The target is a SUKH superfamily protein.

Target sequence: MKIRYDFVTNSSSTSFVIISDGEFNLKEFIEAVGINNDSEFVDIYRELFYSFKNDMTPIRELYENHHKSYDTFEEFVKGYFWKNGEEMLPLILEAESNDKKVYSGQLSSDHNDIESFFCTDEFIIESNNLYINAQEDGW

Starting binder sequence: GLTKKEEKLIEILESEFSIALFFAEKGKRLAIKLFEELIKELEEILTSGEGVSEEAKKVVEELYEEAKEKYAEFLERLEEREKKQ

Predicted starting complex, target first:
């Protein structure tokens, strides 16, 4: 996981995509991050997990909520996921073809200190069963 | 160069350092626990040494020295803040 050192506290948001093989759960999230369950840092990542969990929506439900603005799911993914929609589309389609769960949502620097830290440039959390891609929105 | 396992280890440690710095910049006492955990982890890698290349240990050692420096700076700022109360 890549995280920058310097931080800007202005209001911002980060859009994310979560691809999970099975239910998105805390145990697999902590394993994907790669920290020891005994670590003092685990509480910070636990709060990040709950932020993802509380803010995520199944991607096909998001598309249905925006279908009047986009003729196809493909156009929705490319237009909705800001600067990385073209890169994310093949990953999303392959995930769905393998019965994986795909969610999207936003983190906000205004919600709490944990989200404020993670609303930075971009980060990827990846394991065999989980892929999370988070990117700072342009604003 | 570094193995993929070593690269992931260093990425985790750098992320932990960034998180500790973030809370320290906000003046949060939580940063005490975070720095102590990070420094302990760095010391264990440097003293145990098994499965970690010399190149990786050099990166870890640099991070360890920087983490100790930043922790000392944070504690000094926290102490001065409490004296003004």
């Amino acid at each position: 996981m890549k995280i920058r050192y310097d931080f800007v506290t202005n209001s911002s948001s980060t859009s994310f995509v979560i691809i999970s093989d099975g239910e998105f759960n805390l145990k697999e999230f902590i394993e994907a991050v790669g920290i020891n369950n005994d670590s003092e840092f685990v509480d910070i990542y636990r709060e990040l997990f709950y932020s993802f969990k509380n803010d995520m929506t199944p991607i096909r439900e998001l598309y249905e909520n925006h279908h009047k603005s986009y003729d196809t799911f493909e156009e929705f993914v490319k237009g909705y996921f800001w600067k990385n929609g073209e890169e994310m589309l093949p990953l999303i389609l392959e995930a769905e073809s393998n019965d994986k769960k795909v969610y999207s949502g936003q983190l906000s620097s205004d919600h709490n200190d944990i989200e404020s830290f993670f609303c930075t440039d971009e980060f990827i959390i990846e394991s065999n069963n989980l892929y999370i891609n988070a990117q700072e929105d342009g604003w | 160069g570094l193995t993929k396992k070593e690269e992931k280890l260093i990425e985790i440690l750098e992320s932990e350092f960034s998180i500790a710095l973030f809370f320290a910049e906000k003046g949060k006492r939580l940063a005490i626990k975070l720095f102590e955990e990070l420094i302990k982890e760095l010391e264990e890698i440097l003293t145990s040494g098994e499965g970690v290349s010399e190149e990786a240990k050099k990166v870890v050692e640099e991070l360890y020295e920087e983490a100790k420096e930043k922790y000392a700076e944070f504690l000094e700022r926290l102490e001065e803040r409490e004296k003004k109360q």

All structures and outcomes here come from computation, and none was measured in an experiment.

The first step was I19D, in the binder's first helix, where I19 lay against the target's F41, I44, Y45 and F117. Applied to the starting design, the mutation was predicted to strongly disfavor binding. The variant could not be placed on the target with confidence. Burying a charge among these greasy side chains probably cost too much, so the start remained the running best.

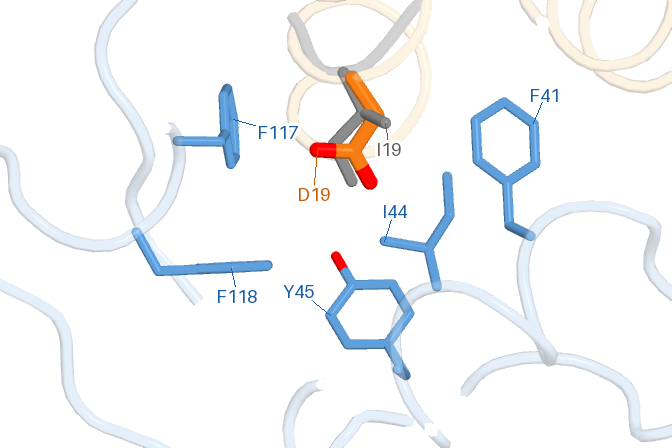
I19D laid onto the earlier design's pose near the target's F41, I44, Y45 and F117, with the old side chain gray, the new one orange and target residues blue. Here and below, any dashes link polar atoms that lie close in one sampled model; a bond that most other predictions lack is treated as absent in the text.

Next came S15L and K26D, in the same helix. S15 grazed the target's M1, I3 and Y45, while K26 formed a salt bridge with its D113. The variant was predicted to bind less tightly than the running best and was dropped. L15 reached the target's Y45 and F117, but D26 put a negative charge beside D113. Repulsion is a plausible cause, though the leucine may have contributed.

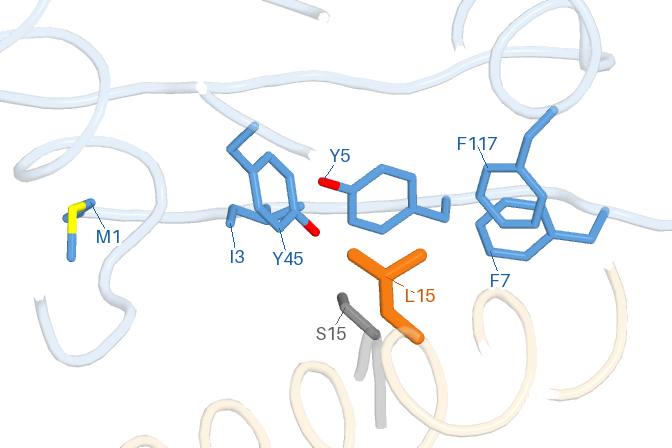
S15L with the target's M1, I3, Y45 and F117.

E16N changed a first-helix glutamate that rested on the target's F41. The variant was expected to show stronger binding, and it became the running best. N16 kept that contact and added a hydrogen bond to the target's Y45. A short, neutral amide probably suited this aromatic patch better than a carboxylate. Elsewhere, the binder's I12 shifted from the target's G34 to I35, and the binder's K28 lost its salt bridge with the target's D113.

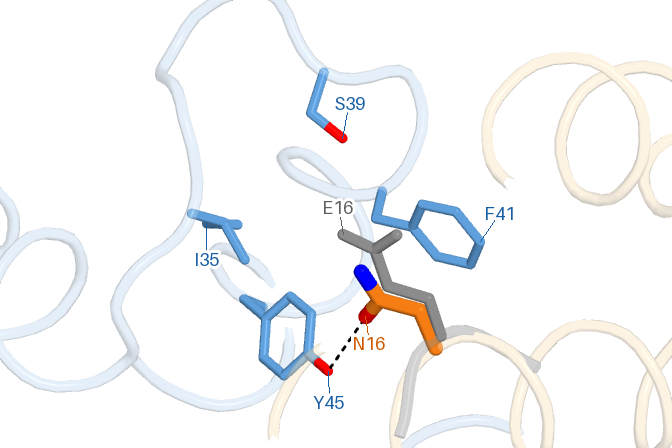
E16N with the target's I35, F41 and Y45.

N16K was then paired with S18N. N16 had its hydrogen bond to the target's Y45, and S18 sat against the target's Y5 and F117. Applied to the running best, the pair disfavored binding in the prediction and was discarded. K16 lay along the target's I35 and F41 without the hydrogen bond, while N18 kept only F117. Losing the bond to Y45 may have mattered, but the two mutations were not separated.

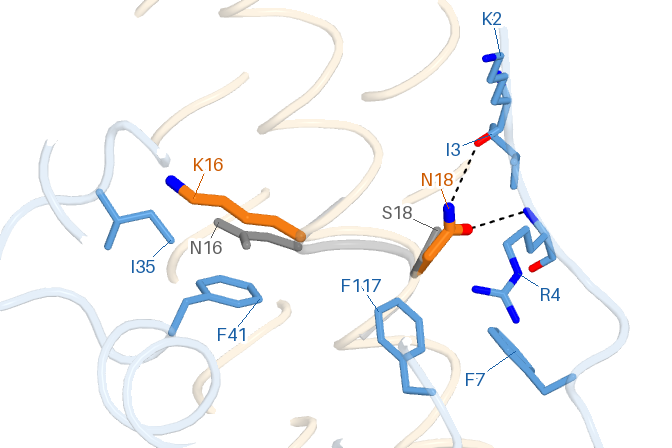
S18N and N16K with the target's I35, F41 and F117.

The following step combined K8M and F22L, both in the first helix. K8 hydrogen-bonded to the backbone of the target's A32, and F22 touched its F7, D113 and F117. This variant was modelled as binding less tightly, so neither change stayed. M8 only brushed the target's M1 and E126, and L22 no longer reached D113. Either the missing hydrogen bond or the smaller side chain at 22 could explain the decline.

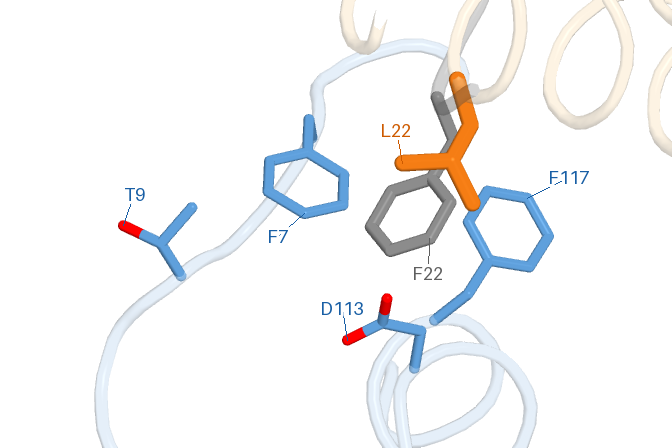
F22L with the target's F7, D113 and F117.

S18T and A20W enlarged neighboring first-helix residues: S18, against the target's Y5 and F117, and A20, just within reach of its F41. Much weaker binding was expected, and the pair was set aside. W20 settled on F41, but T18 lost Y5, and the binder's K26 and K33 lost packing against the target's D113 and E40, respectively. The added bulk may have disturbed how the helices sat.

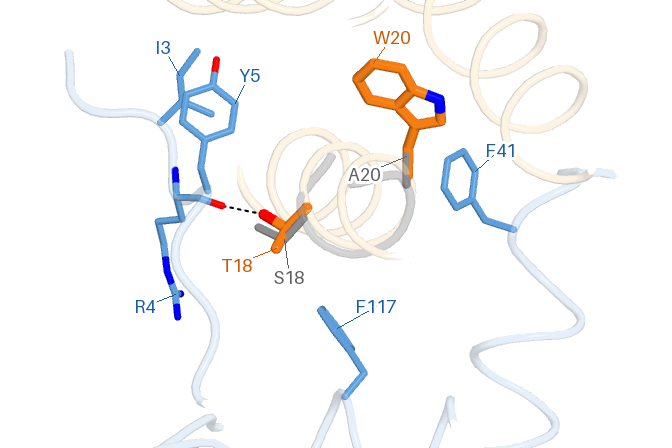
S18T and A20W with the target's Y5, F41 and F117.

N16T and K26M replaced the binder's hydrogen-bond partner for the target's Y45 and its salt-bridge partner for D113. Together they were predicted to disfavor binding heavily, and the running best stood. No reliable pose emerged. Threonine may be too short to reach Y45 and methionine cannot pair with a charge, but the share of each is unknown.

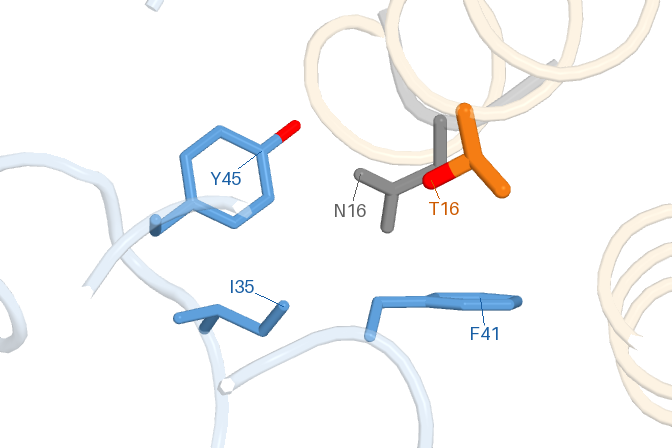
N16T with the target's I35, F41 and Y45.

E66D shortened a glutamate in the binder's third helix that had no lasting contact with the target. The variant was computed to bind about as tightly as the running best and was not kept. D66 made no lasting contact either, so this conservative change probably had little to act on.

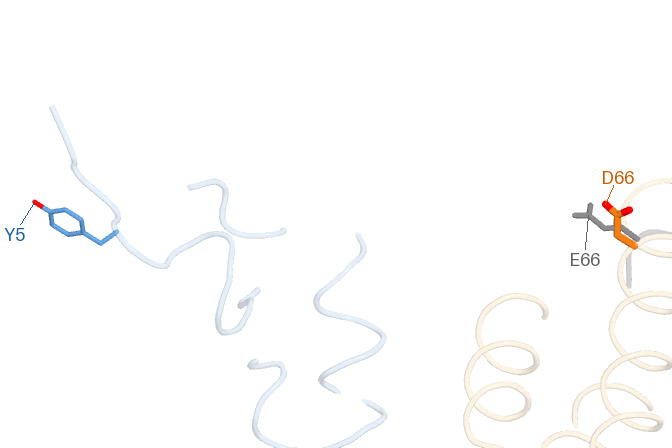
E66D with the target's Y5.

F17W and L21Y came next, along the first helix. F17 had no consistent partner on the target, and L21 touched its F7. Predicted binding was on par with the running best, which stayed in place. W17 reached the target's Y5 and Y21 remained on F7. This edge of the interface seemed to accommodate larger rings without rewarding them.

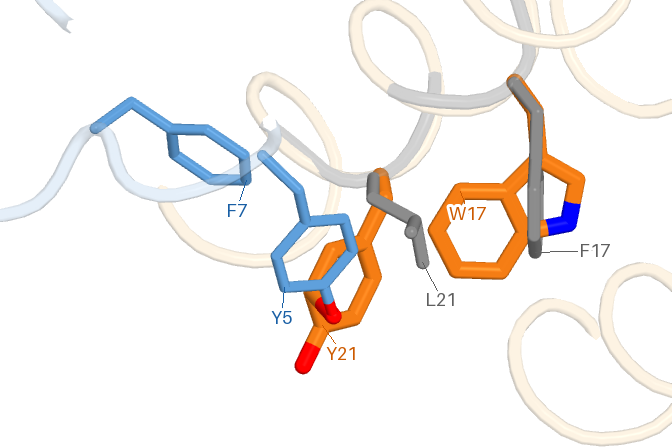
L21Y and F17W with the target's Y5 and F7.

I12N altered a first-helix isoleucine that nestled against the target's I35 and Y45. Applied to the running best, it was predicted to disfavor binding sharply and was rejected. N12 left both partners and merely skimmed the target's M1, V33 and G34. As at position 19, a polar side chain was apparently a poor substitute for hydrophobic packing.

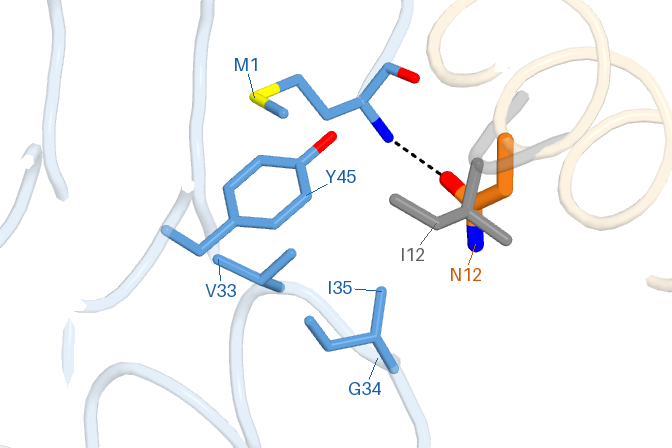
I12N with the target's M1, V33, G34, I35 and Y45.

E14F was tried with L21M. E14, also in the first helix, had no stable target contact, while L21 rested on the target's F7. The variant was modelled as binding about as tightly as the running best, and was left behind. F14 found the target's Y5 and M21 kept F7, but the binder's F23 lost the target's I44. Small gains and losses may have canceled.

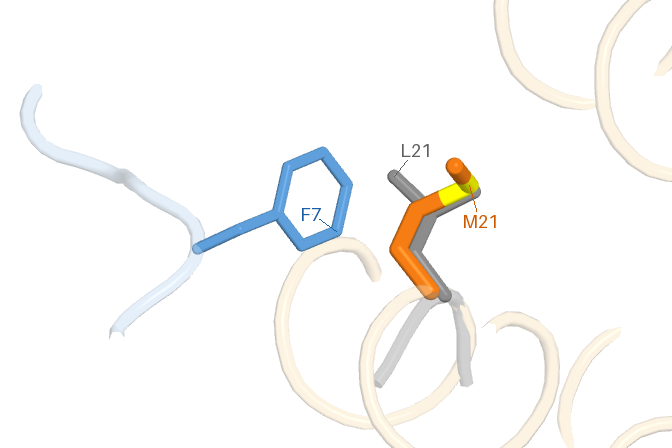
L21M with the target's F7.

S18I changed only the binder's serine beside the target's Y5 and F117. The variant was expected to show weaker binding, and serine stayed. I18 touched the same residues, so the contacts alone did not explain the result. A branched, nonpolar side chain may fit poorly so near the target's N-terminal backbone.

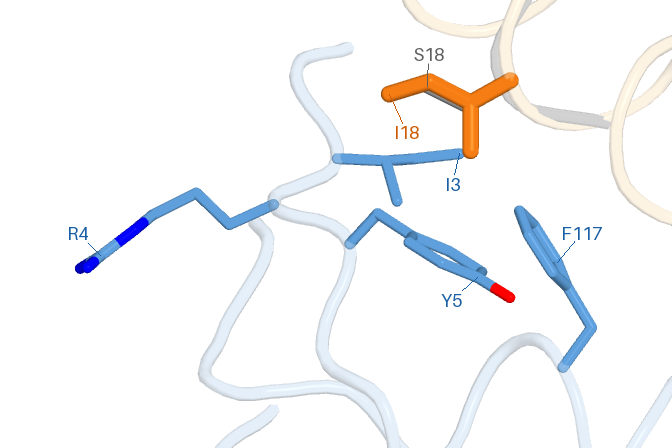
S18I with the target's I3, R4, Y5 and F117.

In the binder's second helix, L34W replaced a leucine lying against the target's E40, F41 and I44. The mutation disfavored binding in the prediction and was not adopted. W34 kept those partners and even hydrogen-bonded to the backbone of E40, but the binder's K33 lost its contact with E40. The large ring may have crowded a spot that leucine already filled.

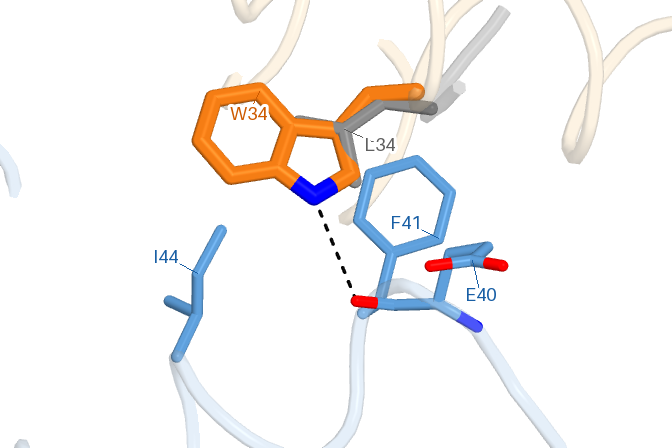
L34W with the target's E40, F41 and I44.

S15T and E37D spanned the first and second helices. In the running best, S15 touched the target's I3 and hydrogen-bonded to its backbone, while E37 lay against the target's E40 and F41. The variant was predicted to bind more tightly and became the new running best.

T15 hydrogen-bonded to the backbones of the target's M1 and I3. D37 gave up F41 but gained a hydrogen bond to the target's S39. The binder's E11 and S18 also picked up backbone hydrogen bonds to the target's M1 and I3, respectively, and its E14 formed a salt bridge with the target's K2. A firmer hold on the target's N-terminus is a likely explanation, though neither mutation was tested alone.

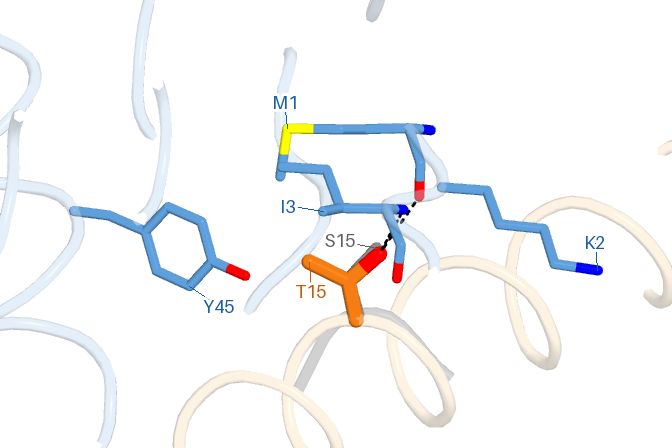
S15T with the target's M1, K2 and I3.

L21Y returned, this time with L63I. L21 now leaned on the target's Y5, and L63, in the third helix, had no persistent target contact. Binding was expected to match the running best, so both leucines stayed. Y21 remained on Y5, joined by the binder's F17 and E66, while I63 stayed clear of the target. The binder's E14 lost its salt bridge with the target's K2, perhaps offsetting the extra packing.

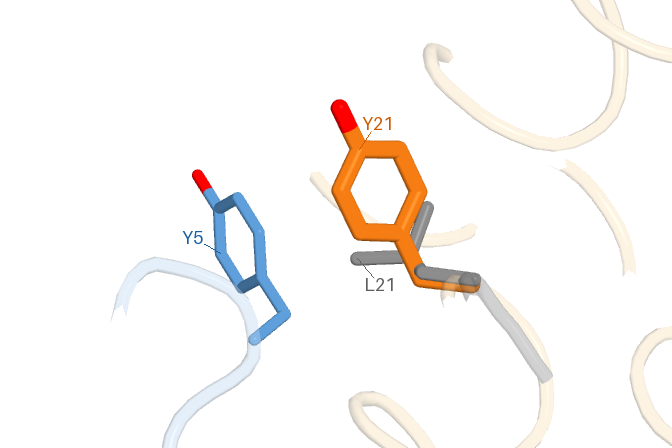
L21Y with the target's Y5.

S18N was then combined with K26R. S18 hydrogen-bonded to the backbones of the target's I3 and Y5 and touched Y5 and F117, while K26 paired with the target's D113. The combination was computed to be binding-neutral and was not carried forward. N18 kept only F117, and R26 just grazed the target's S116. The contacts did not explain why these losses cost so little, but neither the serine's hydrogen bonds nor the salt bridge appeared indispensable.

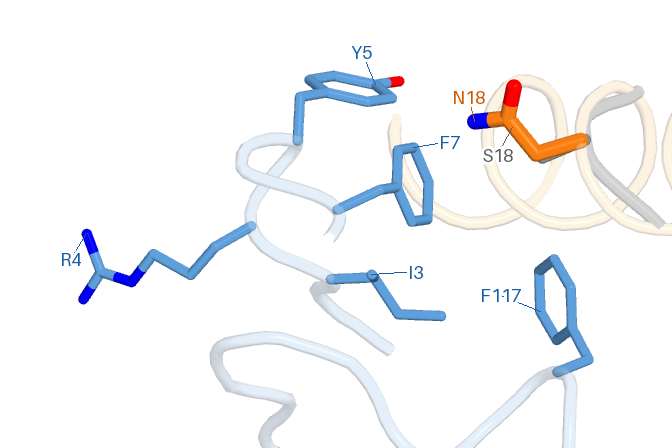
S18N with the target's I3, Y5 and F117.

Another step paired S18N with L21Y, replacing the serine bonded to the target's I3 and Y5 backbone and the leucine on Y5. The variant was predicted to bind about as tightly as the running best, which was retained. N18 lay against the target's I3, R4 and F117, and Y21 stayed on Y5. New packing on Y5 from the binder's F17 and E66 may have balanced the hydrogen bonds lost at binder positions 15 and 18.

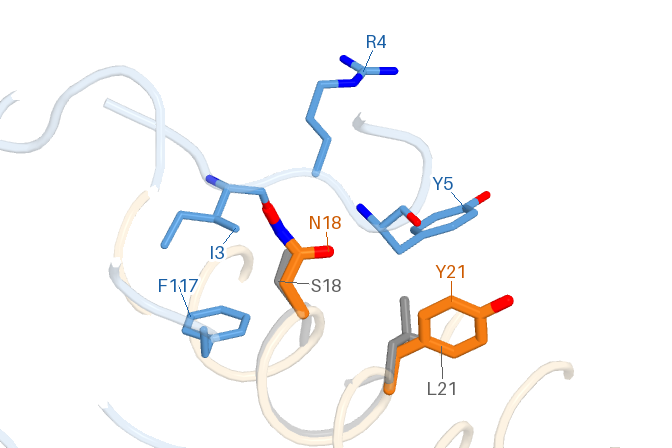
S18N and L21Y with the target's I3, R4, Y5 and F117.

A20S added a hydroxyl to a first-helix alanine that hardly reached the target's F41. Expected binding was level with the running best, and alanine stayed. S20 remained just as marginal, probably too peripheral for so small a change to matter.

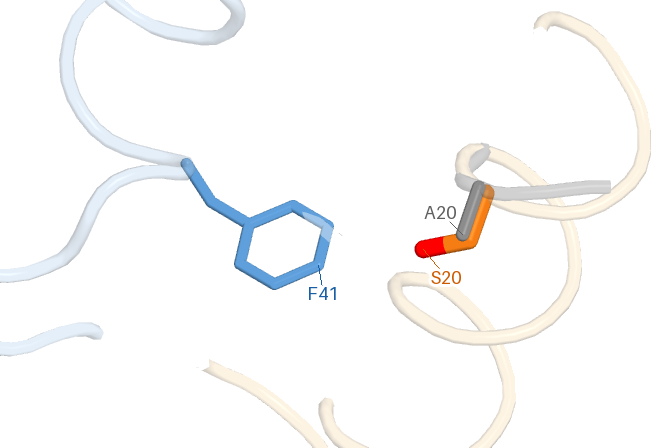
A20S with the target's F41.

E41R reversed the charge of a second-helix residue with no regular target contact. Applied to the running best, it was binding-neutral in the prediction and was not kept. The binder's R41 also stayed off the target, presumably too distant for its charge to count.

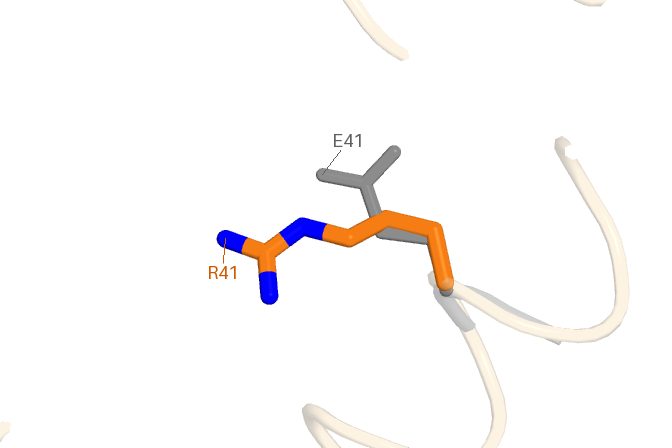
E41R, with no target residue close enough to be drawn.

The overall best design carried S15T, E16N and E37D. It was predicted to bind far better than the start, with a confidently modelled interface.

Final binder sequence: GLTKKEEKLIEILETNFSIALFFAEKGKRLAIKLFEDLIKELEEILTSGEGVSEEAKKVVEELYEEAKEKYAEFLERLEEREKKQ

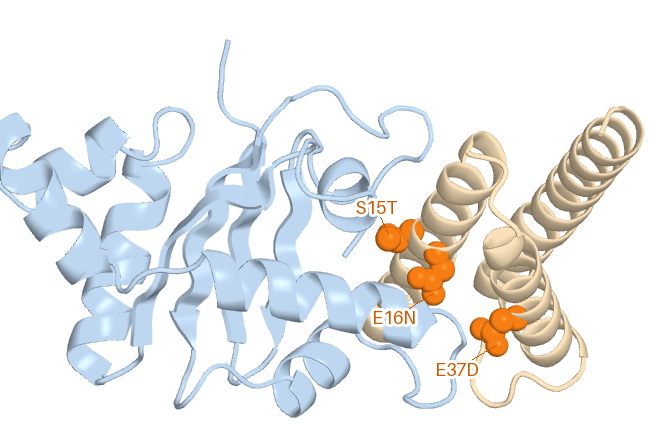
The whole final complex, with the target pale blue, the binder pale orange and side chains that differ from the start shown as orange spheres.

For this target, the predictions favor a binder helix that lays hydrophobic side chains across the target's I35, F41, I44, Y45 and F117. The binder's I12 and I19 were the clearest anchors, since a polar replacement at either caused a large predicted loss. Its F22 and F23 extended the packing toward the target's D113 and I114, and its L34 and L38 covered F41 from the second helix.

Around that core, the predictions favor compact polar residues. Asparagine at binder position 16 hydrogen-bonded to the target's Y45 and was the only gain traced to a single mutation. Threonine at 15, facing the target's N-terminal backbone, and aspartate at 37, facing its S39, helped as a pair. Position 18 suited serine and tolerated asparagine in some combinations. At 26, a positive residue looks the safer choice near the target's D113, although the salt bridge itself could be lost.

The predictions argue against polar residues at binder positions 12 and 19, isoleucine at 18 and tryptophan at 34. They also caution against an acid at 26 or a large ring at 20, though each was seen only alongside another mutation. Extra aromatic contact with the target's Y5, and the changes tried at binder positions 41, 63 and 66, brought no predicted gain.